Q: How does a small protein grip a surface where greasy side chains and exposed backbone lie among charged groups? That is the problem at this site on a pyridoxal-dependent decarboxylase from Paraburkholderia.

The target: MTDDTHKALKTAAPLAPSCRIARRLALGPGVALVNENESNEVIARFGSSYDDALADQLTLRTIARIQAQGVGDVRAAVWQGRAVMRLSVIAWATTGHDADCAADAILSTWNQVHGDYLCQEREAMALAFG

The starting minibinder, 73 residues long: SSEEEIVKIMIKIMKEAKKLAKEGGFEIEVEFELFKNDDVSQLYIEVEIYDDDDDDDDDAIYEFEIYIDIDDD

Backbone model:
């Protein structure tokens, strides 16, 4: 008779694909989750190791590129004076695999944006010395 | 590139939203959606402004939509 153990395991099970997306995004370098407890939304910020102004720009550029690629329905918002990405998962994931794919696509897009920024910074420095 | 122009517009709108939210104590949601054609990108922008922060009665006190056409080349 392990009904209490079964209830505890059921209660501790992943709540929703939004929780799965959040956990996978949090593994990405330079990604910060703004909302610790998600139910139906993931709130994230990109370039979190940079100052707030630069992180705002990197976050917005990532959002723009995500929308251009058709990865997901994302919104930009202001959260505690900072630009953030809000992702509604209900319209997205029918399975945990779909949640993993969405998270990976978001992370891939962030890596592209971050790489582009670093490349542009190097070119700007070269022009300034020239 | 059209991406750079789109991002500049998004940054400007987010800067204005941050200023308004801070000065007025509002919560502001901004949605951007990009529609692409061969020659033109159209940026859709929706701004919703709320004066309550956790009421669940989430009627925006102000709401507007903007469409901007951006040449891809």
């Amino acid at each position: 008779m392990t009904d209490d153990t079964h209830k505890a395991l059921k209660t501790a099970a992943p709540l929703a694909p939004s929780c799965r997306i959040a956990r996978r995004l949090a593994l990405g370098p330079g990604v910060a989750l703004v909302n610790e407890n998600e139910s139906n939304e993931v709130i994230a910020r990109f370039g979190s190791s940079y100052d707030d102004a630069l992180a705002d720009q990197l976050t917005l550029r990532t959002i723009a590129r995500i929308q251009a690629q058709g990865v997901g329905d994302v919104r930009a918002a202001v959260w505690q004076g900072r630009a953030v990405m809000r992702l509604s998962v209900i319209a997205w994931a029918t399975t945990g695999h779909d949640a993993d794919c969405a998270a990976d696509a978001i992370l891939s897009t962030w890596n592209q944006v971050h790489g582009d920024y670093l490349c542009q910074e190097r070119e700007a420095m070269a022009l300034a010395f020239g | 590139s059209s991406e750079e122009e789109i991002v500049k517009i998004m940054i400007k709108i987010m800067k204005e939203a941050k200023k308004l939210a801070k000065e007025g104590g509002f919560e502001i949601e901004v949605e951007f959606e990009l529609f692409k054609n061969d020659d033109v990108s159209q940026l859709y922008i929706e701004v919703e402004i709320y004066d309550d922060d956790d009421d669940d009665d989430d009627d925006a006190i102000y709401e507007f939509e903007i469409y901007i056409d951006i040449d891809d080349d």

A: It has to cover the nonpolar parts without leaving polar groups stranded. The structures and binding changes here all come from computation, with nothing measured at the bench.

The binder's first helix lies against the target's Leu60, Ala64 and Val78, and its first strand runs past the target's Ala76. Binder glutamates meet the target's Arg65, Arg75 and Arg86. Each variant is compared with the parent, the best design so far, and the substituted residues are always the binder's.

Q: What about A17I/F32Y? Ala17 in the helix grazes target Val78. Phe32 in the strand rests on target Ala76, and its backbone hydrogen-bonds to Gln67.

A: Predicted affinity decreases. Ile17 settles against Val78, while Tyr32 keeps the old contacts, adds the target's Ile63 and Ala64, and hydrogen-bonds to the Ala64 backbone. These extra contacts do not explain the loss.

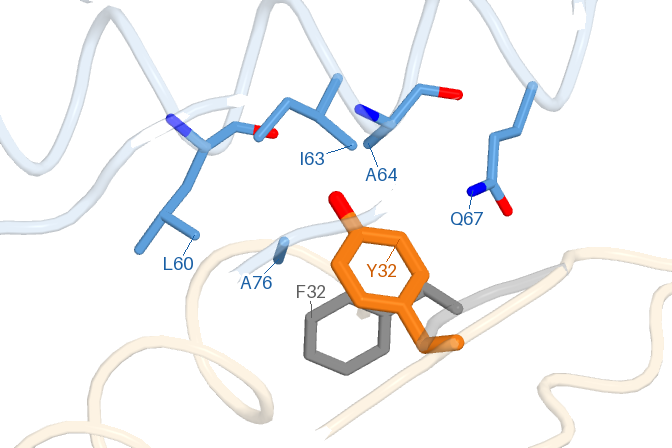
F32Y near target Ile63, Ala64, Gln67 and Ala76, with the old side chain gray, the new one orange and target residues blue. Each close-up shows one of several predicted models, with close polar atoms joined by dashes; the discussion ignores those that don't recur across predictions.

Q: And E3D/E29Q? Glu3 in the helix forms a salt bridge with target Arg65, and Glu29 in the strand forms one with Arg86.

A: Predicted affinity decreases, and the binder has no reliable placement. Aspartate shortens the reach and glutamine removes the charge, so either salt bridge could suffer.

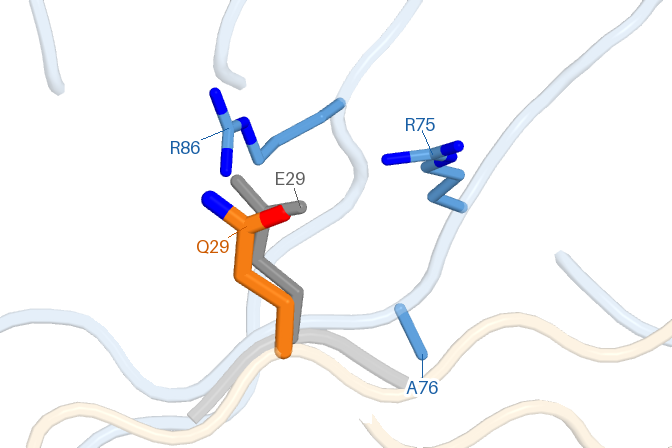
E29Q beside target Arg75, Ala76 and Arg86.

Q: I28M/E33D changes strand residues that only brush the target, Ile28 at Val78 and Glu33 at Gln67. What happens?

A: Predicted affinity holds about steady. Met28 remains marginal, while Asp33 hydrogen-bonds to Gln67 and forms a salt bridge with target Arg75. An exposed ion pair may barely repay the cost of shedding water.

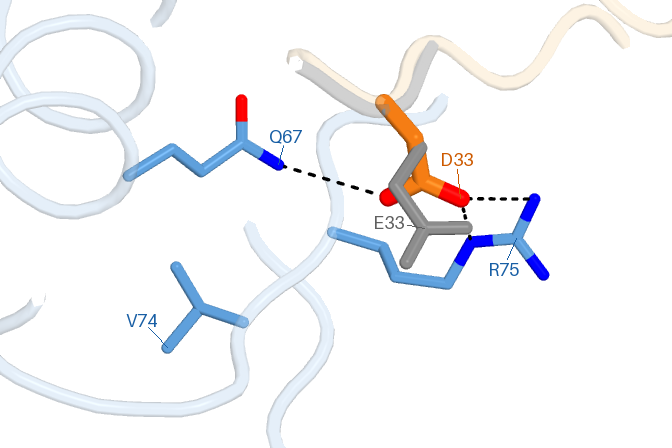
E33D with target Gln67, Val74 and Arg75.

Q: How does E4H/E33Q fare? Glu4 in the helix just reaches target Arg61, as Glu33 does Gln67.

A: There is little change in predicted affinity. His4 skims Arg61, and Gln33 skims the target's Gln67 and Asp73. Faint contacts replace faint contacts, so probably little is at stake.

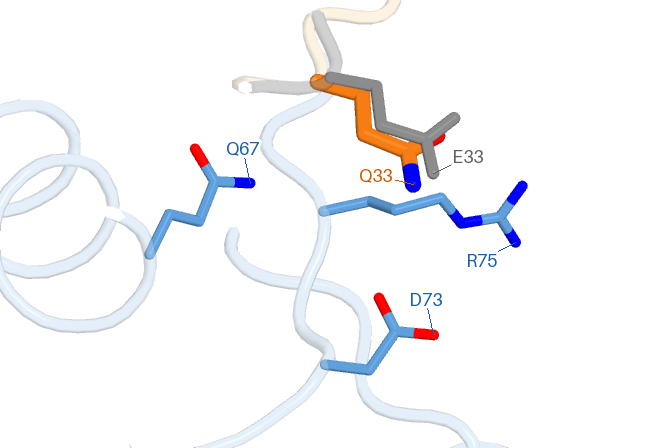
E33Q with target Gln67, Asp73 and Arg75.

Q: Consider I11N/V30F. Ile11 in the helix sits against target Gln57 and Leu60, and Val30 in the strand lightly touches Ala76 and Ala77.

A: Predicted affinity decreases sharply, leaving no dependable model of the complex. Asparagine puts a polar amide against a leucine, and phenylalanine may crowd the strand. Either could be responsible.

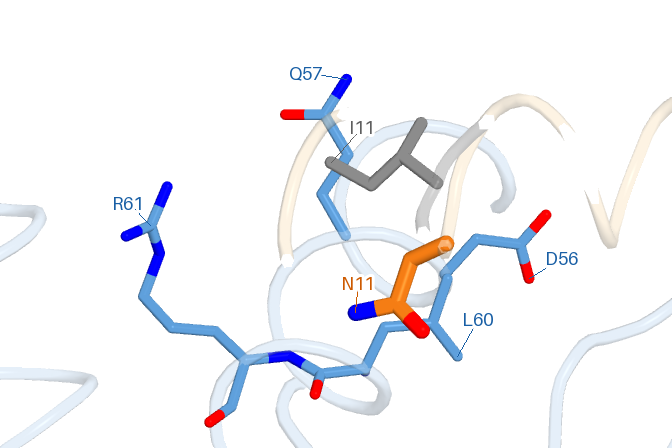
I11N among target Asp56, Gln57, Leu60 and Arg61.

Q: What does E4D/E33N do to those light contacts of Glu4 with target Arg61 and Glu33 with Gln67?

A: Predicted affinity increases, and this variant becomes the parent. Asp4 forms a salt bridge with Arg61, and Asn33 lies against target Arg75. The shorter side chains may fit these neighbors better, though their contributions cannot be separated. In this parent, the binder's Phe32 also pairs backbone to backbone with target Ala76.

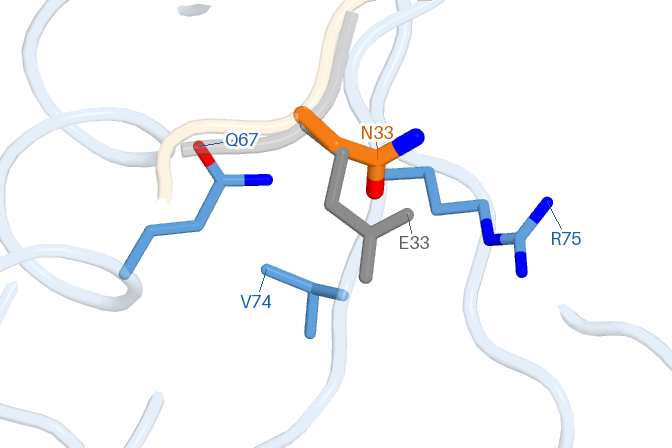
E33N near target Gln67, Val74 and Arg75.

Q: Then D4G/F32M? Asp4 has that salt bridge, and Phe32 both covers and pairs with Ala76.

A: It decreases predicted affinity. Gly4 hardly reaches Arg61, while Met32 preserves both interactions with Ala76. Elsewhere, binder Met14 gains target Arg82 and Asn33 hydrogen-bonds to Gln67. The lost charge, glycine's poor helix propensity or the missing ring may outweigh those gains.

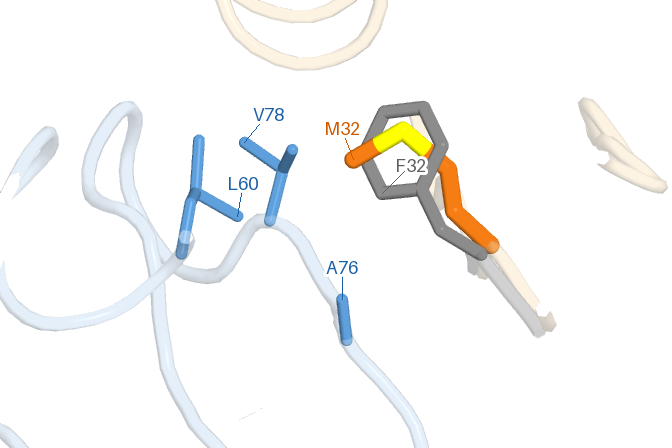
F32M with target Leu60, Ala76 and Val78.

Q: What of E3V/F32L? In this parent, Glu3 forms salt bridges with target Arg61 and Arg65, and Phe32 lies on Ala76.

A: A large decrease in predicted affinity follows, and the binding geometry becomes uncertain. Valine cannot pair with arginine, and leucine may fill the ring's space poorly.

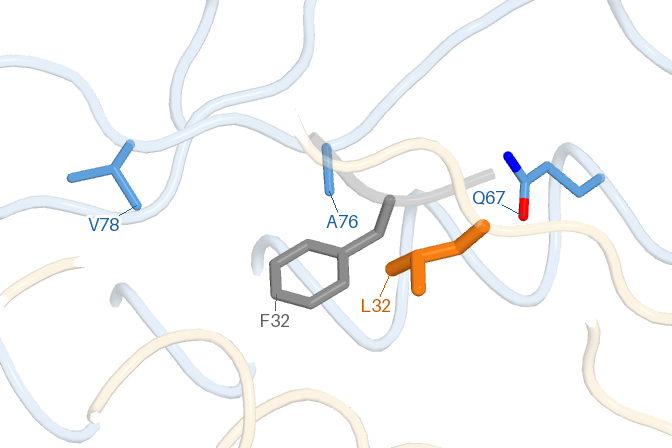
F32L with target Gln67, Ala76 and Val78.

Q: E31D/F32H alters neighbors in the strand. Glu31 bridges target Arg75 and Arg86, next to the Phe32 contact with Ala76. What results?

A: Predicted affinity decreases steeply, with no trustworthy arrangement of the chains. Aspartate may be too short to span the arginines, and histidine brings polar nitrogens to a largely nonpolar spot.

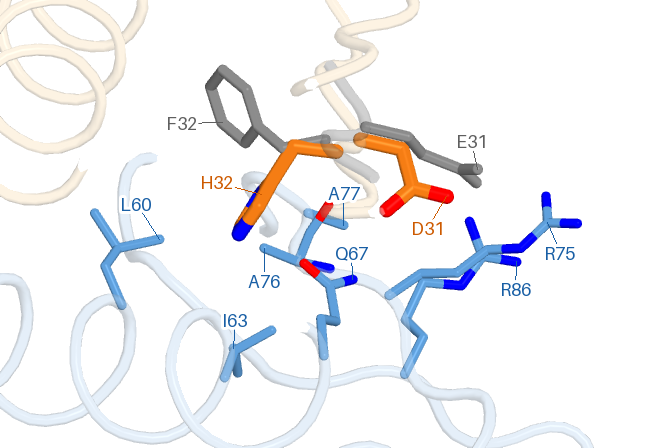
E31D/F32H near target Leu60, Arg75, Ala76 and Arg86.

Q: And V7D/E31W? Val7 in the helix leans on target Arg61, while Glu31 pairs with Arg75 and Arg86.

A: This brings a large decrease in predicted affinity, and the binder cannot be placed with confidence. Tryptophan forfeits the salt bridges. Aspartate might seem suited to Arg61, but valine may be using the hydrocarbon part of that side chain, which a carboxylate would suit poorly.

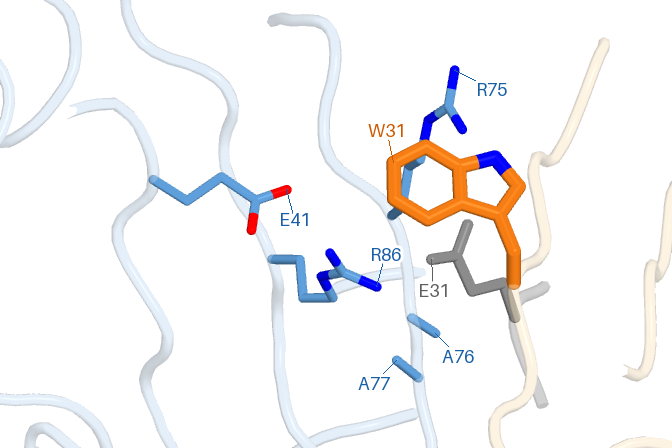
E31W near target Arg75, Ala77 and Arg86.

Q: What happens with K36P/Y44V? Lys36, in a loop, touches target Ala68. Tyr44, in the second strand, has no lasting contact with the target.

A: Predicted affinity increases, making this the parent. Pro36 keeps the Ala68 contact, Val44 stays off the interface, and binder Met14 gains target Arg82. Proline may stiffen the loop and valine favors strands, so the benefit could lie in the binder's own shape.

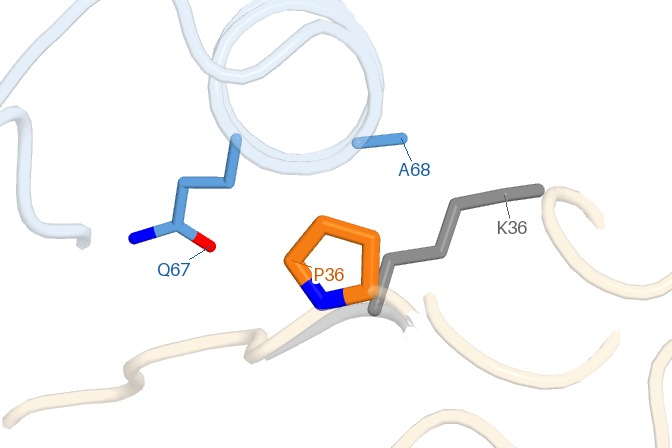
K36P beside target Gln67 and Ala68.

Q: How about K18L/L34M? Lys18 in the helix now only grazes target Gly81. Leu34 in the strand lies against Gln67 and Ala68, with a backbone hydrogen bond to Gln67.

A: Here predicted affinity decreases. Leu18 nestles against the target's Val78 and Gly81, but Met34 keeps only the Gln67 interactions, and binder Met14 loses Arg82. The added nonpolar contact apparently fails to offset these losses.

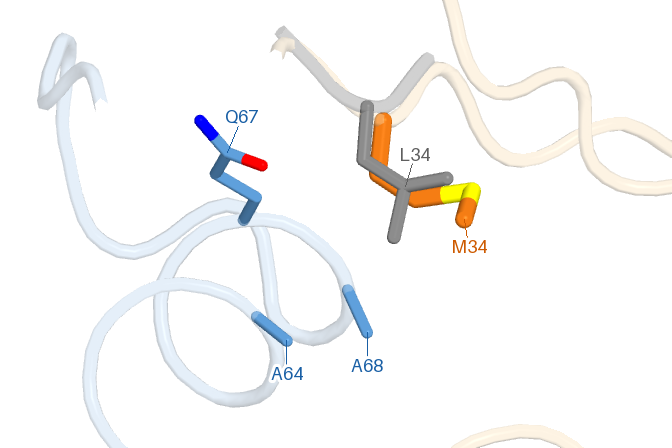
L34M with target Ala64, Gln67 and Ala68.

Q: What about I6V/E27H/E46S/D71P? Ile6 in the helix brushes target Ala64. The binder's Glu27, Glu46 and Asp71, all in strands, make no persistent contact.

A: The set increases predicted affinity and is carried forward. Val6 still only brushes Ala64, and the others remain off the interface, so contacts offer no explanation. Removing negative charge from a very acidic binder might ease repulsion within it.

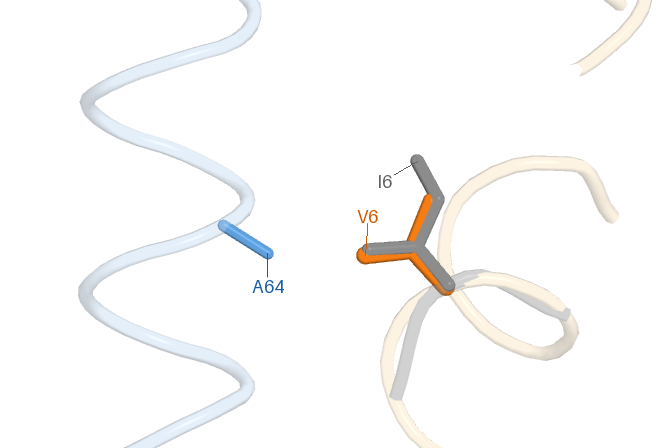
I6V beside target Ala64.

Q: And D4E/M14F? Asp4 pairs with target Arg61, and Met14 in the helix fits against Val78, Arg82 and Ala83.

A: Predicted affinity decreases greatly, and no convincing complex emerges. Earlier designs dock with Glu4, so suspicion falls more on Phe14, whose rigid ring may not fit where methionine bends. The substitution is not tested alone, however.

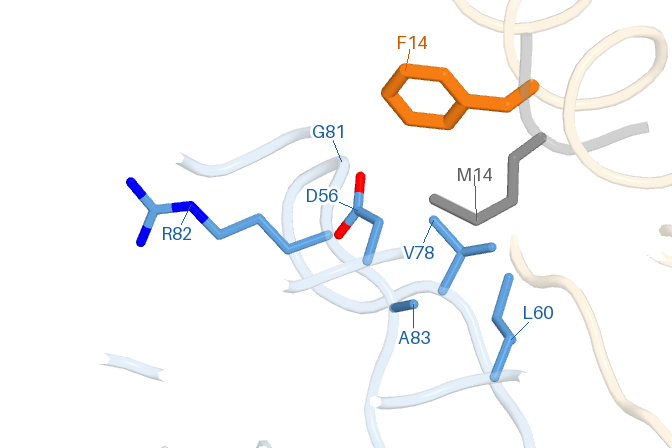
M14F near target Leu60, Val78, Arg82 and Ala83.

Q: M10S/I11L changes helix neighbors. Met10 contacts target Leu60, and Ile11 contacts Asp56, Gln57 and Leu60. What follows?

A: An increase in predicted affinity makes this the parent. Ser10 still touches Leu60, Leu11 keeps Gln57 and Leu60, and binder Val7 now reaches Leu60 too. A smaller residue at 10 and a reshaped, still nonpolar one at 11 may let the helix seat better.

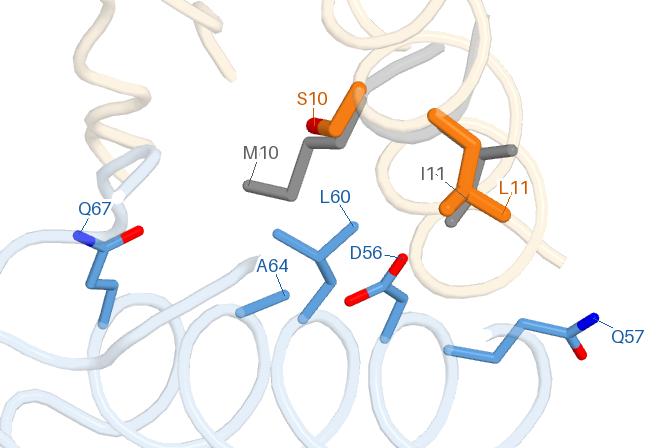
M10S/I11L near target Gln57, Leu60 and Ala64.

Q: What does E3D/M14L do? Glu3 lies against target Arg61 and Arg65 and bridges both, while Met14 meets Val78, Arg82 and Ala83.

A: Predicted affinity decreases markedly, and the binder's position is unresolved. Both substitutions are conservative, yet aspartate may fall short of the arginines and branched leucine may not fit methionine's space.

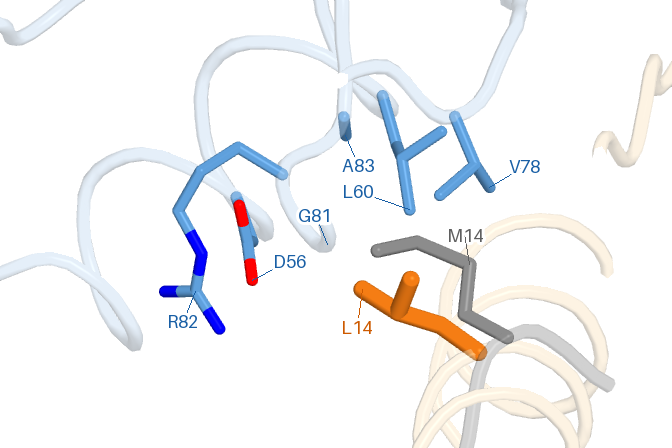
M14L near target Leu60, Val78, Arg82 and Ala83.

Q: Which design comes out best overall?

A: The one combining E4D/E33N, K36P/Y44V, I6V/E27H/E46S/D71P and M10S/I11L. Its predicted affinity is far higher than the starting design's, and its interface is modelled with confidence.

Its sequence: SSEDEVVKISLKIMKEAKKLAKEGGFHIEVEFNLFPNDDVSQLVISVEIYDDDDDDDDDAIYEFEIYIDIPDD

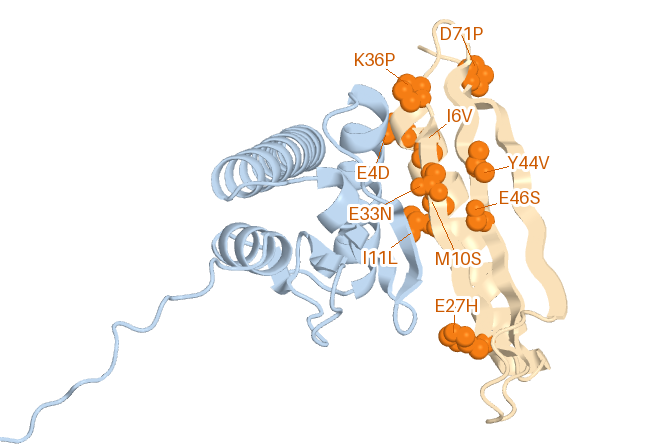
The final complex, with the target pale blue, the binder pale orange and side chains that differ from the start as orange spheres.

Q: So what does this target want from a binder?

A: The predictions favor acidic side chains facing its arginines: Glu3 for Arg61 and Arg65, Asp4 for Arg61, and Glu31 for Arg75 and Arg86. On the helix, they favor nonpolar Val7 and Leu11 with a small Ser10 around target Leu60, and flexible Met14 against Val78, Arg82 and Ala83.

The binder's strand pairs its backbone with the target's, Val30 with Val78 and Phe32 with Ala76. Phenylalanine is preferred at 32, since every variant replacing it loses predicted affinity. Further along, Asn33 meets target Arg75, and Leu34 and Pro36 cover Ala68.

Substitutions always come in groups here, so each preference is an inference. The predictions argue against shortening or neutralizing Glu3 and Glu31, putting polar residues at 7 or 11, replacing Met14 with a ring or a branched chain, and adding bulk simply to make more contacts.